# Antibody Fv design against YutD

The surface of YutD covered by this antibody Fv centres on two loops, each carrying a tyrosine. One loop is flanked by strands bearing a lysine and an arginine, and the other follows a helix that ends in a pair of glutamates. In the starting design, the heavy chain (HC) lies mostly over the first loop and the light chain (LC) over the second.

Target, YutD from the Terrabacteria group (possibly one domain of the protein): MNLTLDNNEYSLIKNNRDGFDEKTIVEKYTDYYEPFDYIFGDWAYGKLRLKGFYDSNNKSVTIINDIKYIDKYIEENCAYGCRYFLLKKVKKGKDKND

Starting Fv: VH: QVQLVQSGAEVKKPGSSVKVSCKASGGTFSNFVFSWVRQAPGQGLEWMGWIVADDGLTNYAQKFQGRVIITADESSNTAYMELNSLKSEDTAVYYCAKIMLEIIGPEPTAVPGVMDIWGQGTMVTVSS VL: DIVLTQTPLSLPVSLGDQASISCRSSQSHLYENQKPHIHWYLQKPGQSPKLLIYKTSNRASGVPDRFSGSGSGTDFTLKISRVEAEDLGVYFCSQVDEDGRTTFGAGTKLELK

Predicted structure:
Amino acid sequence: MNLTLDNNEYSLIKNNRDGFDEKTIVEKYTDYYEPFDYIFGDWAYGKLRLKGFYDSNNKSVTIINDIKYIDKYIEENCAYGCRYFLLKKVKKGKDKND
Amino acid sequence: QVQLVQSGAEVKKPGSSVKVSCKASGGTFSNFVFSWVRQAPGQGLEWMGWIVADDGLTNYAQKFQGRVIITADESSNTAYMELNSLKSEDTAVYYCAKIMLEIIGPEPTAVPGVMDIWGQGTMVTVSS
Amino acid sequence: DIVLTQTPLSLPVSLGDQASISCRSSQSHLYENQKPHIHWYLQKPGQSPKLLIYKTSNRASGVPDRFSGSGSGTDFTLKISRVEAEDLGVYFCSQVDEDGRTTFGAGTKLELK
């Protein structure tokens, strides 16, 4: 399943316990998330939380936003058994407009 | 520093209601999730419910469903817990607590289940 | 519903002792890529509870390093390396479910022999 946010298309690659809610994601999305390769979302107290991640080879990657640590992030920051999802930015022929 | 100051002790008759206030100072009230916890004399802690200050969304423990109403008022920076149809078993100290906030995006968000700041407690005594 | 079983319910100590308090969760399911956590609170005589340890092993602000938390799965432990008079009181563990609903253990009273 794909979702367009502004000028970027994302593929839903993980959807645990129906964490994905297109309407709420569109409402919550801002240009803050545009640079990231992934958008992770989880739910706490009825509110969607979003976090950006980079591919490990991205020049902007740091230890706090590297996708290779996403499982550790989930273990430490999400409520046990919570709803969550992961979006991956889809690269098209228009890609790399920096 | 966030502080929570609760209303004073109350003595109530069975069948009446009580409304306890919890005034927050410091921080940004609309970011808070408040939890209400009570403690009967000589007993442990019993969770009653939570409220999201931003939109008023609540969740109540099954035991209190239908008797408890938790509200939040941003204009006064105050959360409230109202318990109806009081019984002698409701004699307890009632605490409000704030859920810990952390930054994982552009805005602070709650850390599920972690109550980092507590009010001083409000003794409610129910006797005939 | 989660049930938290604390042992012991009463722990008599001398000042300077090590102390160890156990919390066991009835939560029997493990979700992929998720780790259950518990939190610890101390309630000193006549006071409100105060956060001590969160997410199993993180000390809250101002908590001395003689307090440590550990555990995984269903079994969790709070340790005090050298008990001081200010550590006396009742210790509660807590756990939250996916809806933000909190369960507390029954408490462990740390008291002088």

All structures and binding outcomes here are computational predictions, not laboratory measurements. Binder residues are prefixed HC or LC, and residues without a prefix belong to the target. Numbering runs sequentially along each chain and follows no antibody scheme. Each mutant is compared with the parent sequence, meaning the best design up to that point.

## The light chain around Y80 and Y45

LC N33L is predicted to be neutral. The CDR-L1 asparagine hydrogen-bonds to D71, whereas leucine rests against D71 and I74. A polar bond is apparently traded for nonpolar contact of similar worth, and the parent sequence stays as it is.

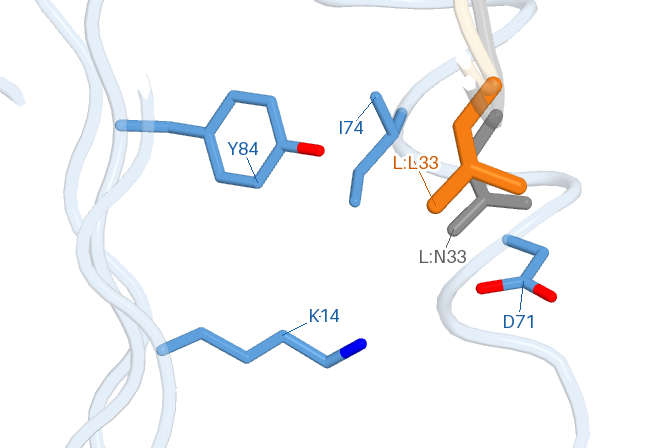
LC N33L near K14, D71, I74 and Y84, with the old side chain in gray, the new one in orange and target residues in blue. The close-ups each come from a single predicted structure, whose polar contacts are dashed; the discussion ignores those that don't recur across predictions.

LC H29P also leaves predicted binding about the same and is not kept. The histidine's backbone hydrogen bond to Y80 disappears, and proline only grazes that residue. Neighbouring LC S28 forms a backbone bond to Y80 instead, which may compensate.

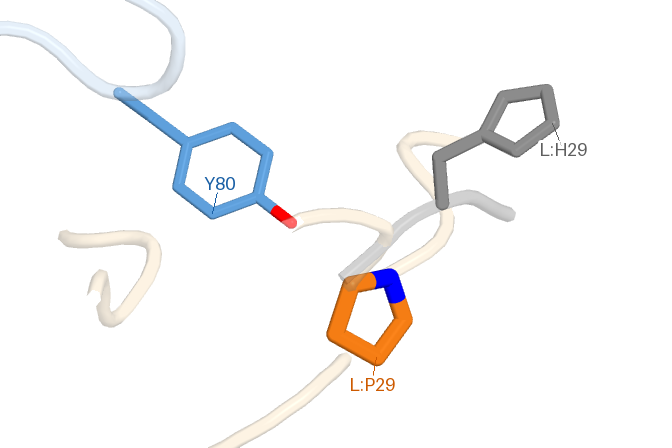
LC H29P beside Y80.

LC G100D is predicted to be beneficial. The CDR-L3 glycine hardly reaches Y45, but aspartate lies against it and hydrogen-bonds to its backbone. Adding a short hydrogen-bond acceptor where there was no side chain plausibly ties the LC to a loop otherwise held by the HC, although several contacts also shift around Y80. This mutant becomes the parent sequence.

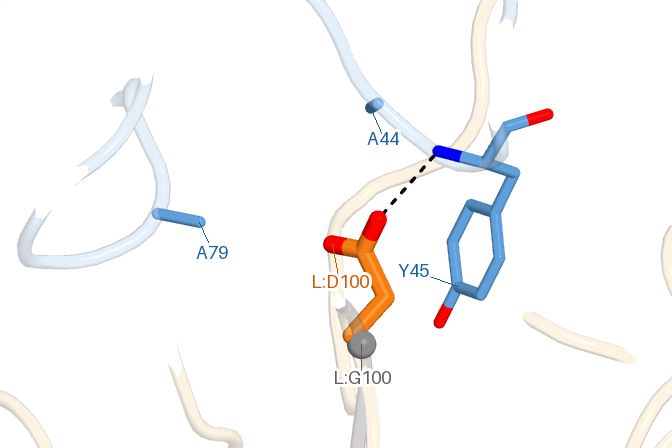
LC G100D with A44, Y45 and A79.

HC V111T + LC Y31I is a neutral pair in the prediction. In CDR-H3, valine and threonine both make only glancing contact with the target. Isoleucine at LC 31 gives up the tyrosine's contacts with R17 and G81 but still meets Y80 and keeps the backbone hydrogen bond to it. The aromatic ring therefore seems dispensable in this pairing, though neither change is carried forward.

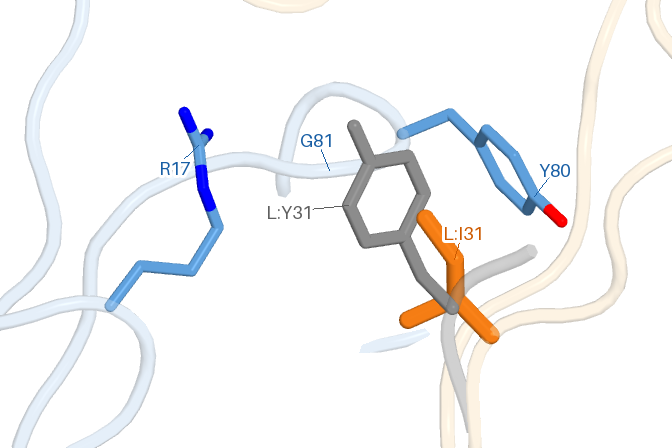
LC Y31I with R17, Y80 and G81.

With LC N33L + LC D97M, the modelled interaction gets stronger, and both changes enter the parent sequence. Leucine settles against I74, which the asparagine only brushes in this background, and LC Q34 gains hydrogen bonds to the backbone of C78 and A79. In CDR-L3, methionine is as loosely in touch with Y80 as aspartate was. The earlier neutral result for LC N33L points toward LC D97M, but that came from a different parent sequence, so this mutant alone cannot assign the credit.

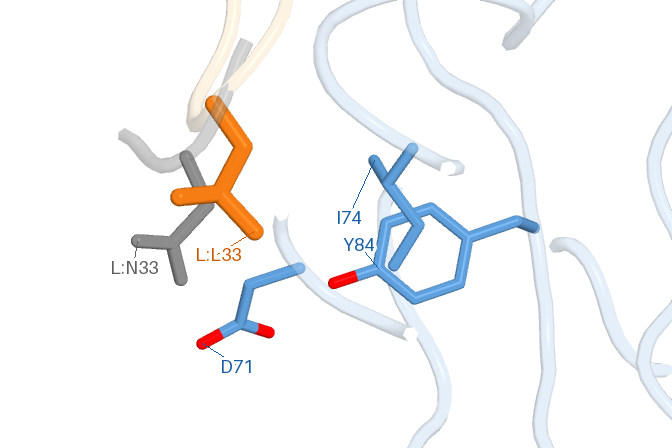
LC N33L with D71, I74 and Y84.

LC M97L makes no clear difference to predicted binding. Leucine, like methionine, just skims Y80, suggesting that either nonpolar side chain serves here. Methionine stays.

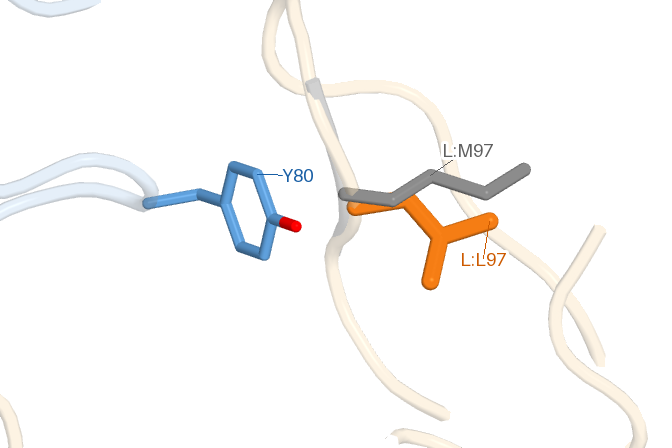
LC M97L next to Y80.

## CDR-H2 beside G46 and K47

HC L57I is expected neither to help nor to hurt. Leucine sits at the fringe of Y45 and G46, and isoleucine has no lasting contact with the target. There is probably little to lose at this position, and the change is set aside.

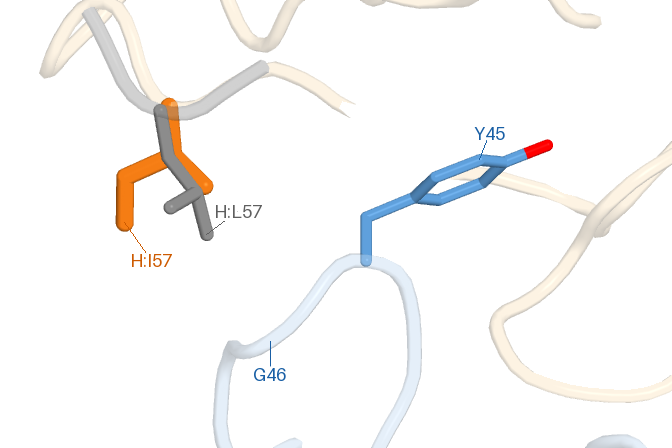
HC L57I near Y45 and G46.

For HC D55W, the prediction is again neutral. Aspartate is only marginally in contact with K47 in this parent sequence, while tryptophan spreads over G46 and K47. Covering more of this edge brings no evident gain, so aspartate is retained.

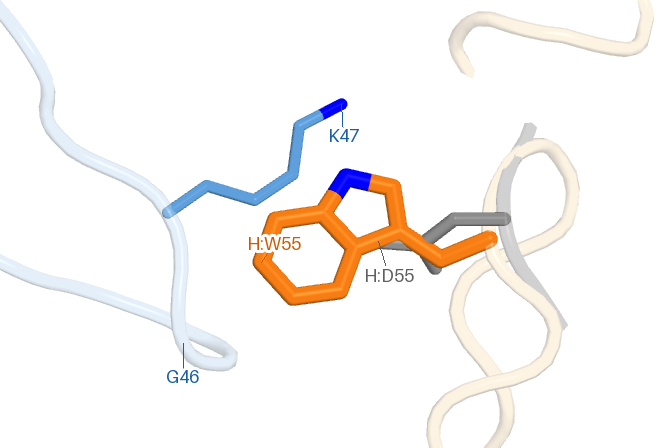
HC D55W with G46 and K47.

## The R17 flank and the Y45 loop

LC L33E is a better predicted binder and becomes the parent sequence. The leucine's contact with I74 gives way to a salt bridge between glutamate and R17, and LC Q27 and LC S28 gain backbone hydrogen bonds to Y80. Asparagine and leucine fared alike when compared directly, so the likely advantage is a negative charge on a side chain long enough to reach the arginine.

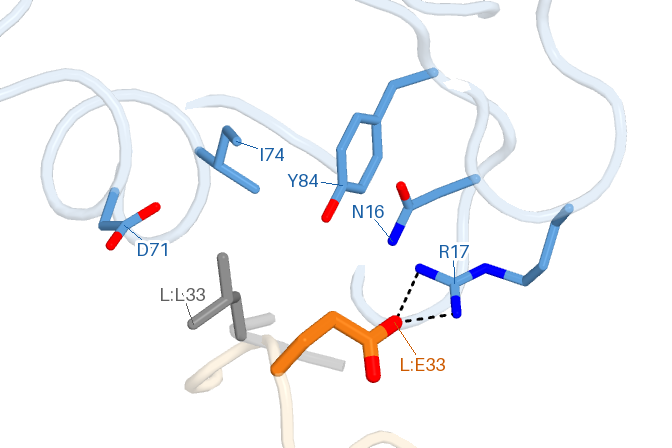
LC L33E among N16, R17, D71, I74 and Y84.

LC Y31S + LC D100E is predicted to be strongly deleterious and is discarded. Serine loses the tyrosine's whole hold on R17, Y80 and G81, including the backbone hydrogen bond, and LC Q27 and LC S28 lose their bonds to Y80 too. Glutamate at LC 100 preserves the aspartate's contacts with A44 and Y45 and its bond to the Y45 backbone. The contacts thus implicate the small serine, especially as the bulkier isoleucine stayed on Y80, but neither change is tested alone.

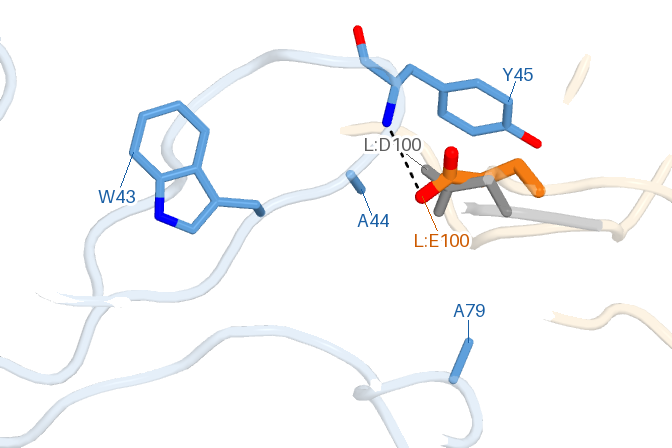
LC D100E with W43, A44, Y45 and A79.

The modelled interaction is essentially unchanged by HC D55E, which is not adopted. Aspartate forms a salt bridge with K47 in the current parent sequence, and the longer glutamate makes only slight contact. Taken with the tryptophan result, this suggests that the bridge contributes little, perhaps because HC D54 also pairs with K47.

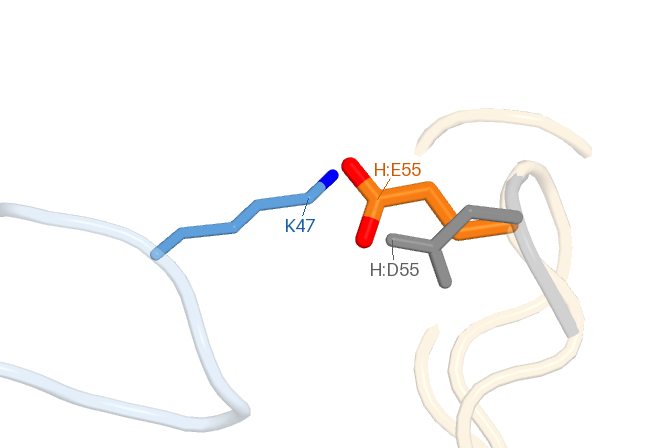
HC D55E beside K47.

HC W50M is expected to hurt, so tryptophan stays. Both residues lie against Y45 from CDR-H2, but the mutant loses the contacts of HC T109 with R49 and of LC D100 with A44. A broad, rigid ring may support the tyrosine and the surrounding loops better than a flexible methionine can.

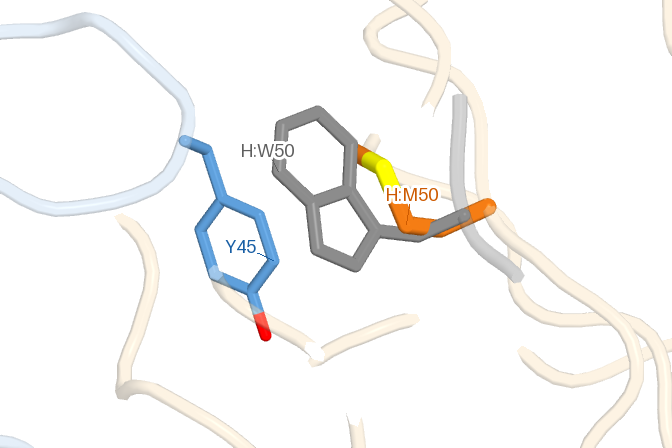
HC W50M against Y45.

## The helical edges of the site

LC K55M is a much poorer predicted binder and is rejected. The CDR-L2 lysine runs along E76 and N77 and hydrogen-bonds to N77. Methionine occupies a similar place without that bond, and LC H37 loses its close fit against both residues. Since the side chains are similar in size, the loss probably reflects the missing amino group, whose positive charge also suits the acidic end of this helix.

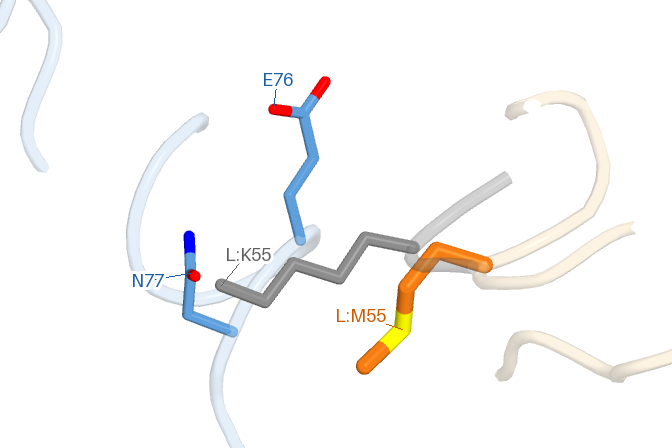
LC K55M with E76 and N77.

The modelled interaction gets much weaker with HC L57V + HC G105K, and neither change is kept. Valine, like isoleucine before it, loses the faint contact with Y45 and G46. In CDR-H3, glycine lies just within reach of Y32 and Y33, and lysine only brushes Y32. Further along that loop, HC P106 comes away from Y33, and HC P112 from A44 and R49. The loop may need glycine's flexibility or small size, although the pair does not isolate that effect.

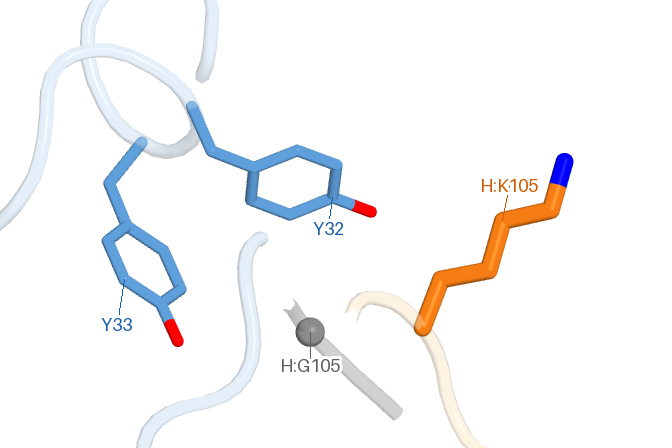
HC G105K near Y32 and Y33.

LC K35N is predicted to be neutral, leaving the parent sequence unchanged. Lysine and asparagine both rest against E75, and neither forms a salt bridge with it. Unlike the charge at LC 55, this one appears to matter little.

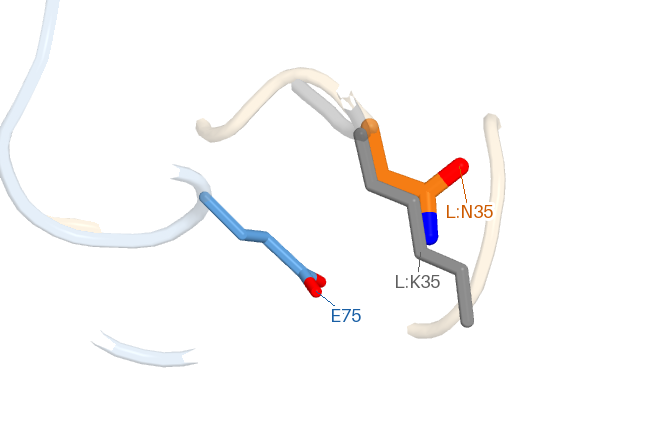
LC K35N beside E75.

## CDR-L3 between the two tyrosine loops

LC L30Y + LC V96L gives a poorer predicted binder and is dropped. Tyrosine at LC 30 gains a backbone hydrogen bond to Y80, where leucine had only a light contact. At LC 96, leucine still meets A79 but lacks the valine's backbone-to-backbone bond with Y80, and HC P112 shifts from A44 and R49 toward A79. The larger residue may disturb the fit between the loops, but either change could be responsible.

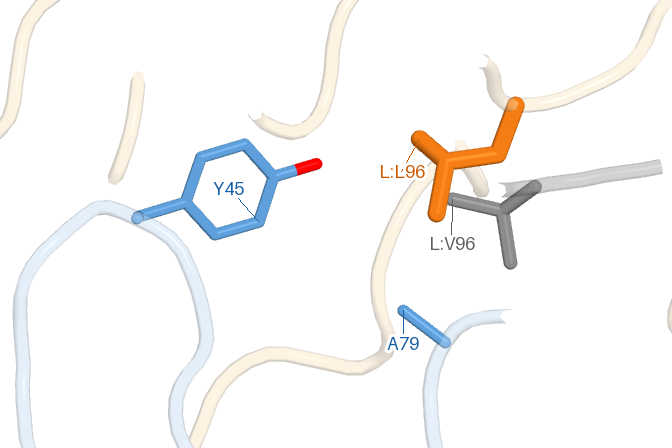
LC V96L with Y45 and A79.

Reverting to aspartate with LC M97D is predicted to be deleterious, so methionine remains. This single change supports a role for LC D97M in the earlier gain. Direct contacts do not explain it, since methionine merely grazes A79 and Y80 and aspartate grazes Y80. However, LC Q27 and LC Y31 lose their backbone bonds to Y80, so a nonpolar residue here may help position CDR-L1, which would also fit the tolerance of leucine.

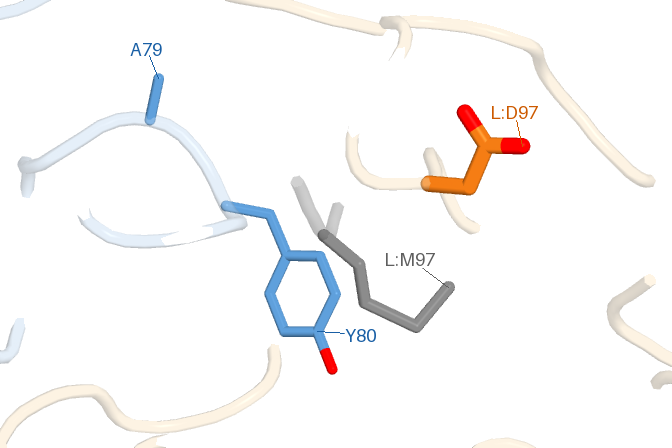
LC M97D near A79 and Y80.

LC D100T is expected to hurt badly and is not carried forward. Threonine still lies against A44 and Y45 but fails to hydrogen-bond to the Y45 backbone, and the bonds from LC Q27 and LC S28 to Y80 also go. Glycine lacked the Y45 bond as well, so the carboxylate's interaction with the backbone is the likely source of aspartate's advantage.

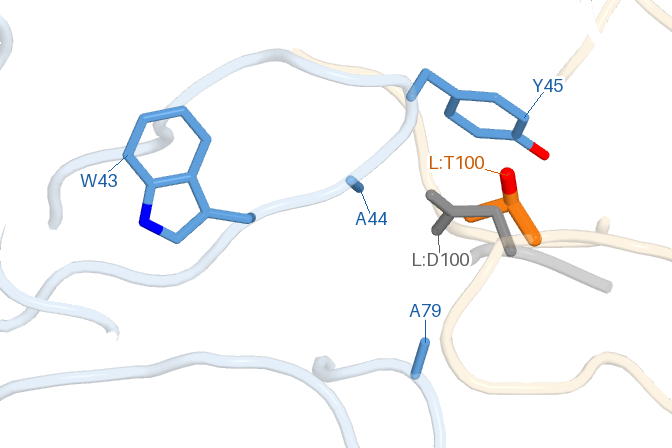
LC D100T with W43, A44, Y45 and A79.

## The resulting design

The best design differs from the start by LC N33E + LC D97M + LC G100D, with the HC unchanged. It is a far better predicted binder than the starting Fv, and its interface is modelled with confidence.

Final Fv: VH: QVQLVQSGAEVKKPGSSVKVSCKASGGTFSNFVFSWVRQAPGQGLEWMGWIVADDGLTNYAQKFQGRVIITADESSNTAYMELNSLKSEDTAVYYCAKIMLEIIGPEPTAVPGVMDIWGQGTMVTVSS VL: DIVLTQTPLSLPVSLGDQASISCRSSQSHLYEEQKPHIHWYLQKPGQSPKLLIYKTSNRASGVPDRFSGSGSGTDFTLKISRVEAEDLGVYFCSQVMEDDRTTFGAGTKLELK

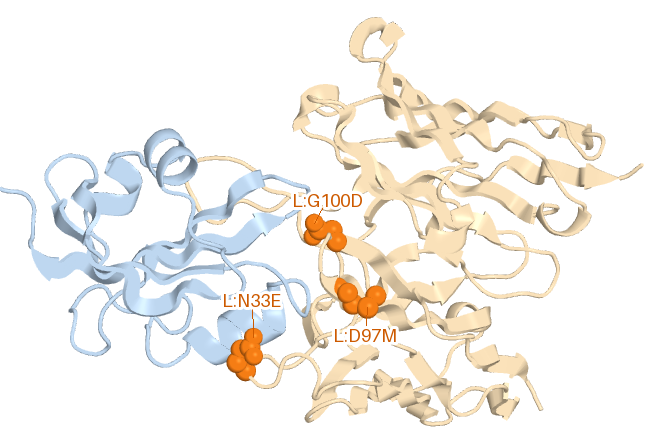
The whole final complex, with the target in pale blue, the binder in pale orange and side chains that differ from the start as orange spheres.

## What YutD wants from a binder

At Y45, the predictions favor a nonpolar surround that includes the large ring of HC W50, together with an aspartate at LC 100 that bonds to the target's backbone. Around Y80, the modelled interface relies on main-chain hydrogen bonds from CDR-L1 and CDR-L3. These appear best supported by a bulky residue at LC 31 and by methionine or leucine at LC 97, even though that position has little direct contact.

Charge is favored where it has a specific partner: glutamate at LC 33 for R17, and lysine at LC 55 for N77 and the acidic helix end. HC 55, HC 57, LC 29 and LC 35 tolerate the single changes tried, with no predicted gain.

The predictions argue against methionine at HC 50 or LC 55, aspartate at LC 97, and threonine or glycine at LC 100. With less certainty, because they appear only in pairs, they also discourage serine at LC 31, lysine in place of HC G105, and leucine in place of LC V96.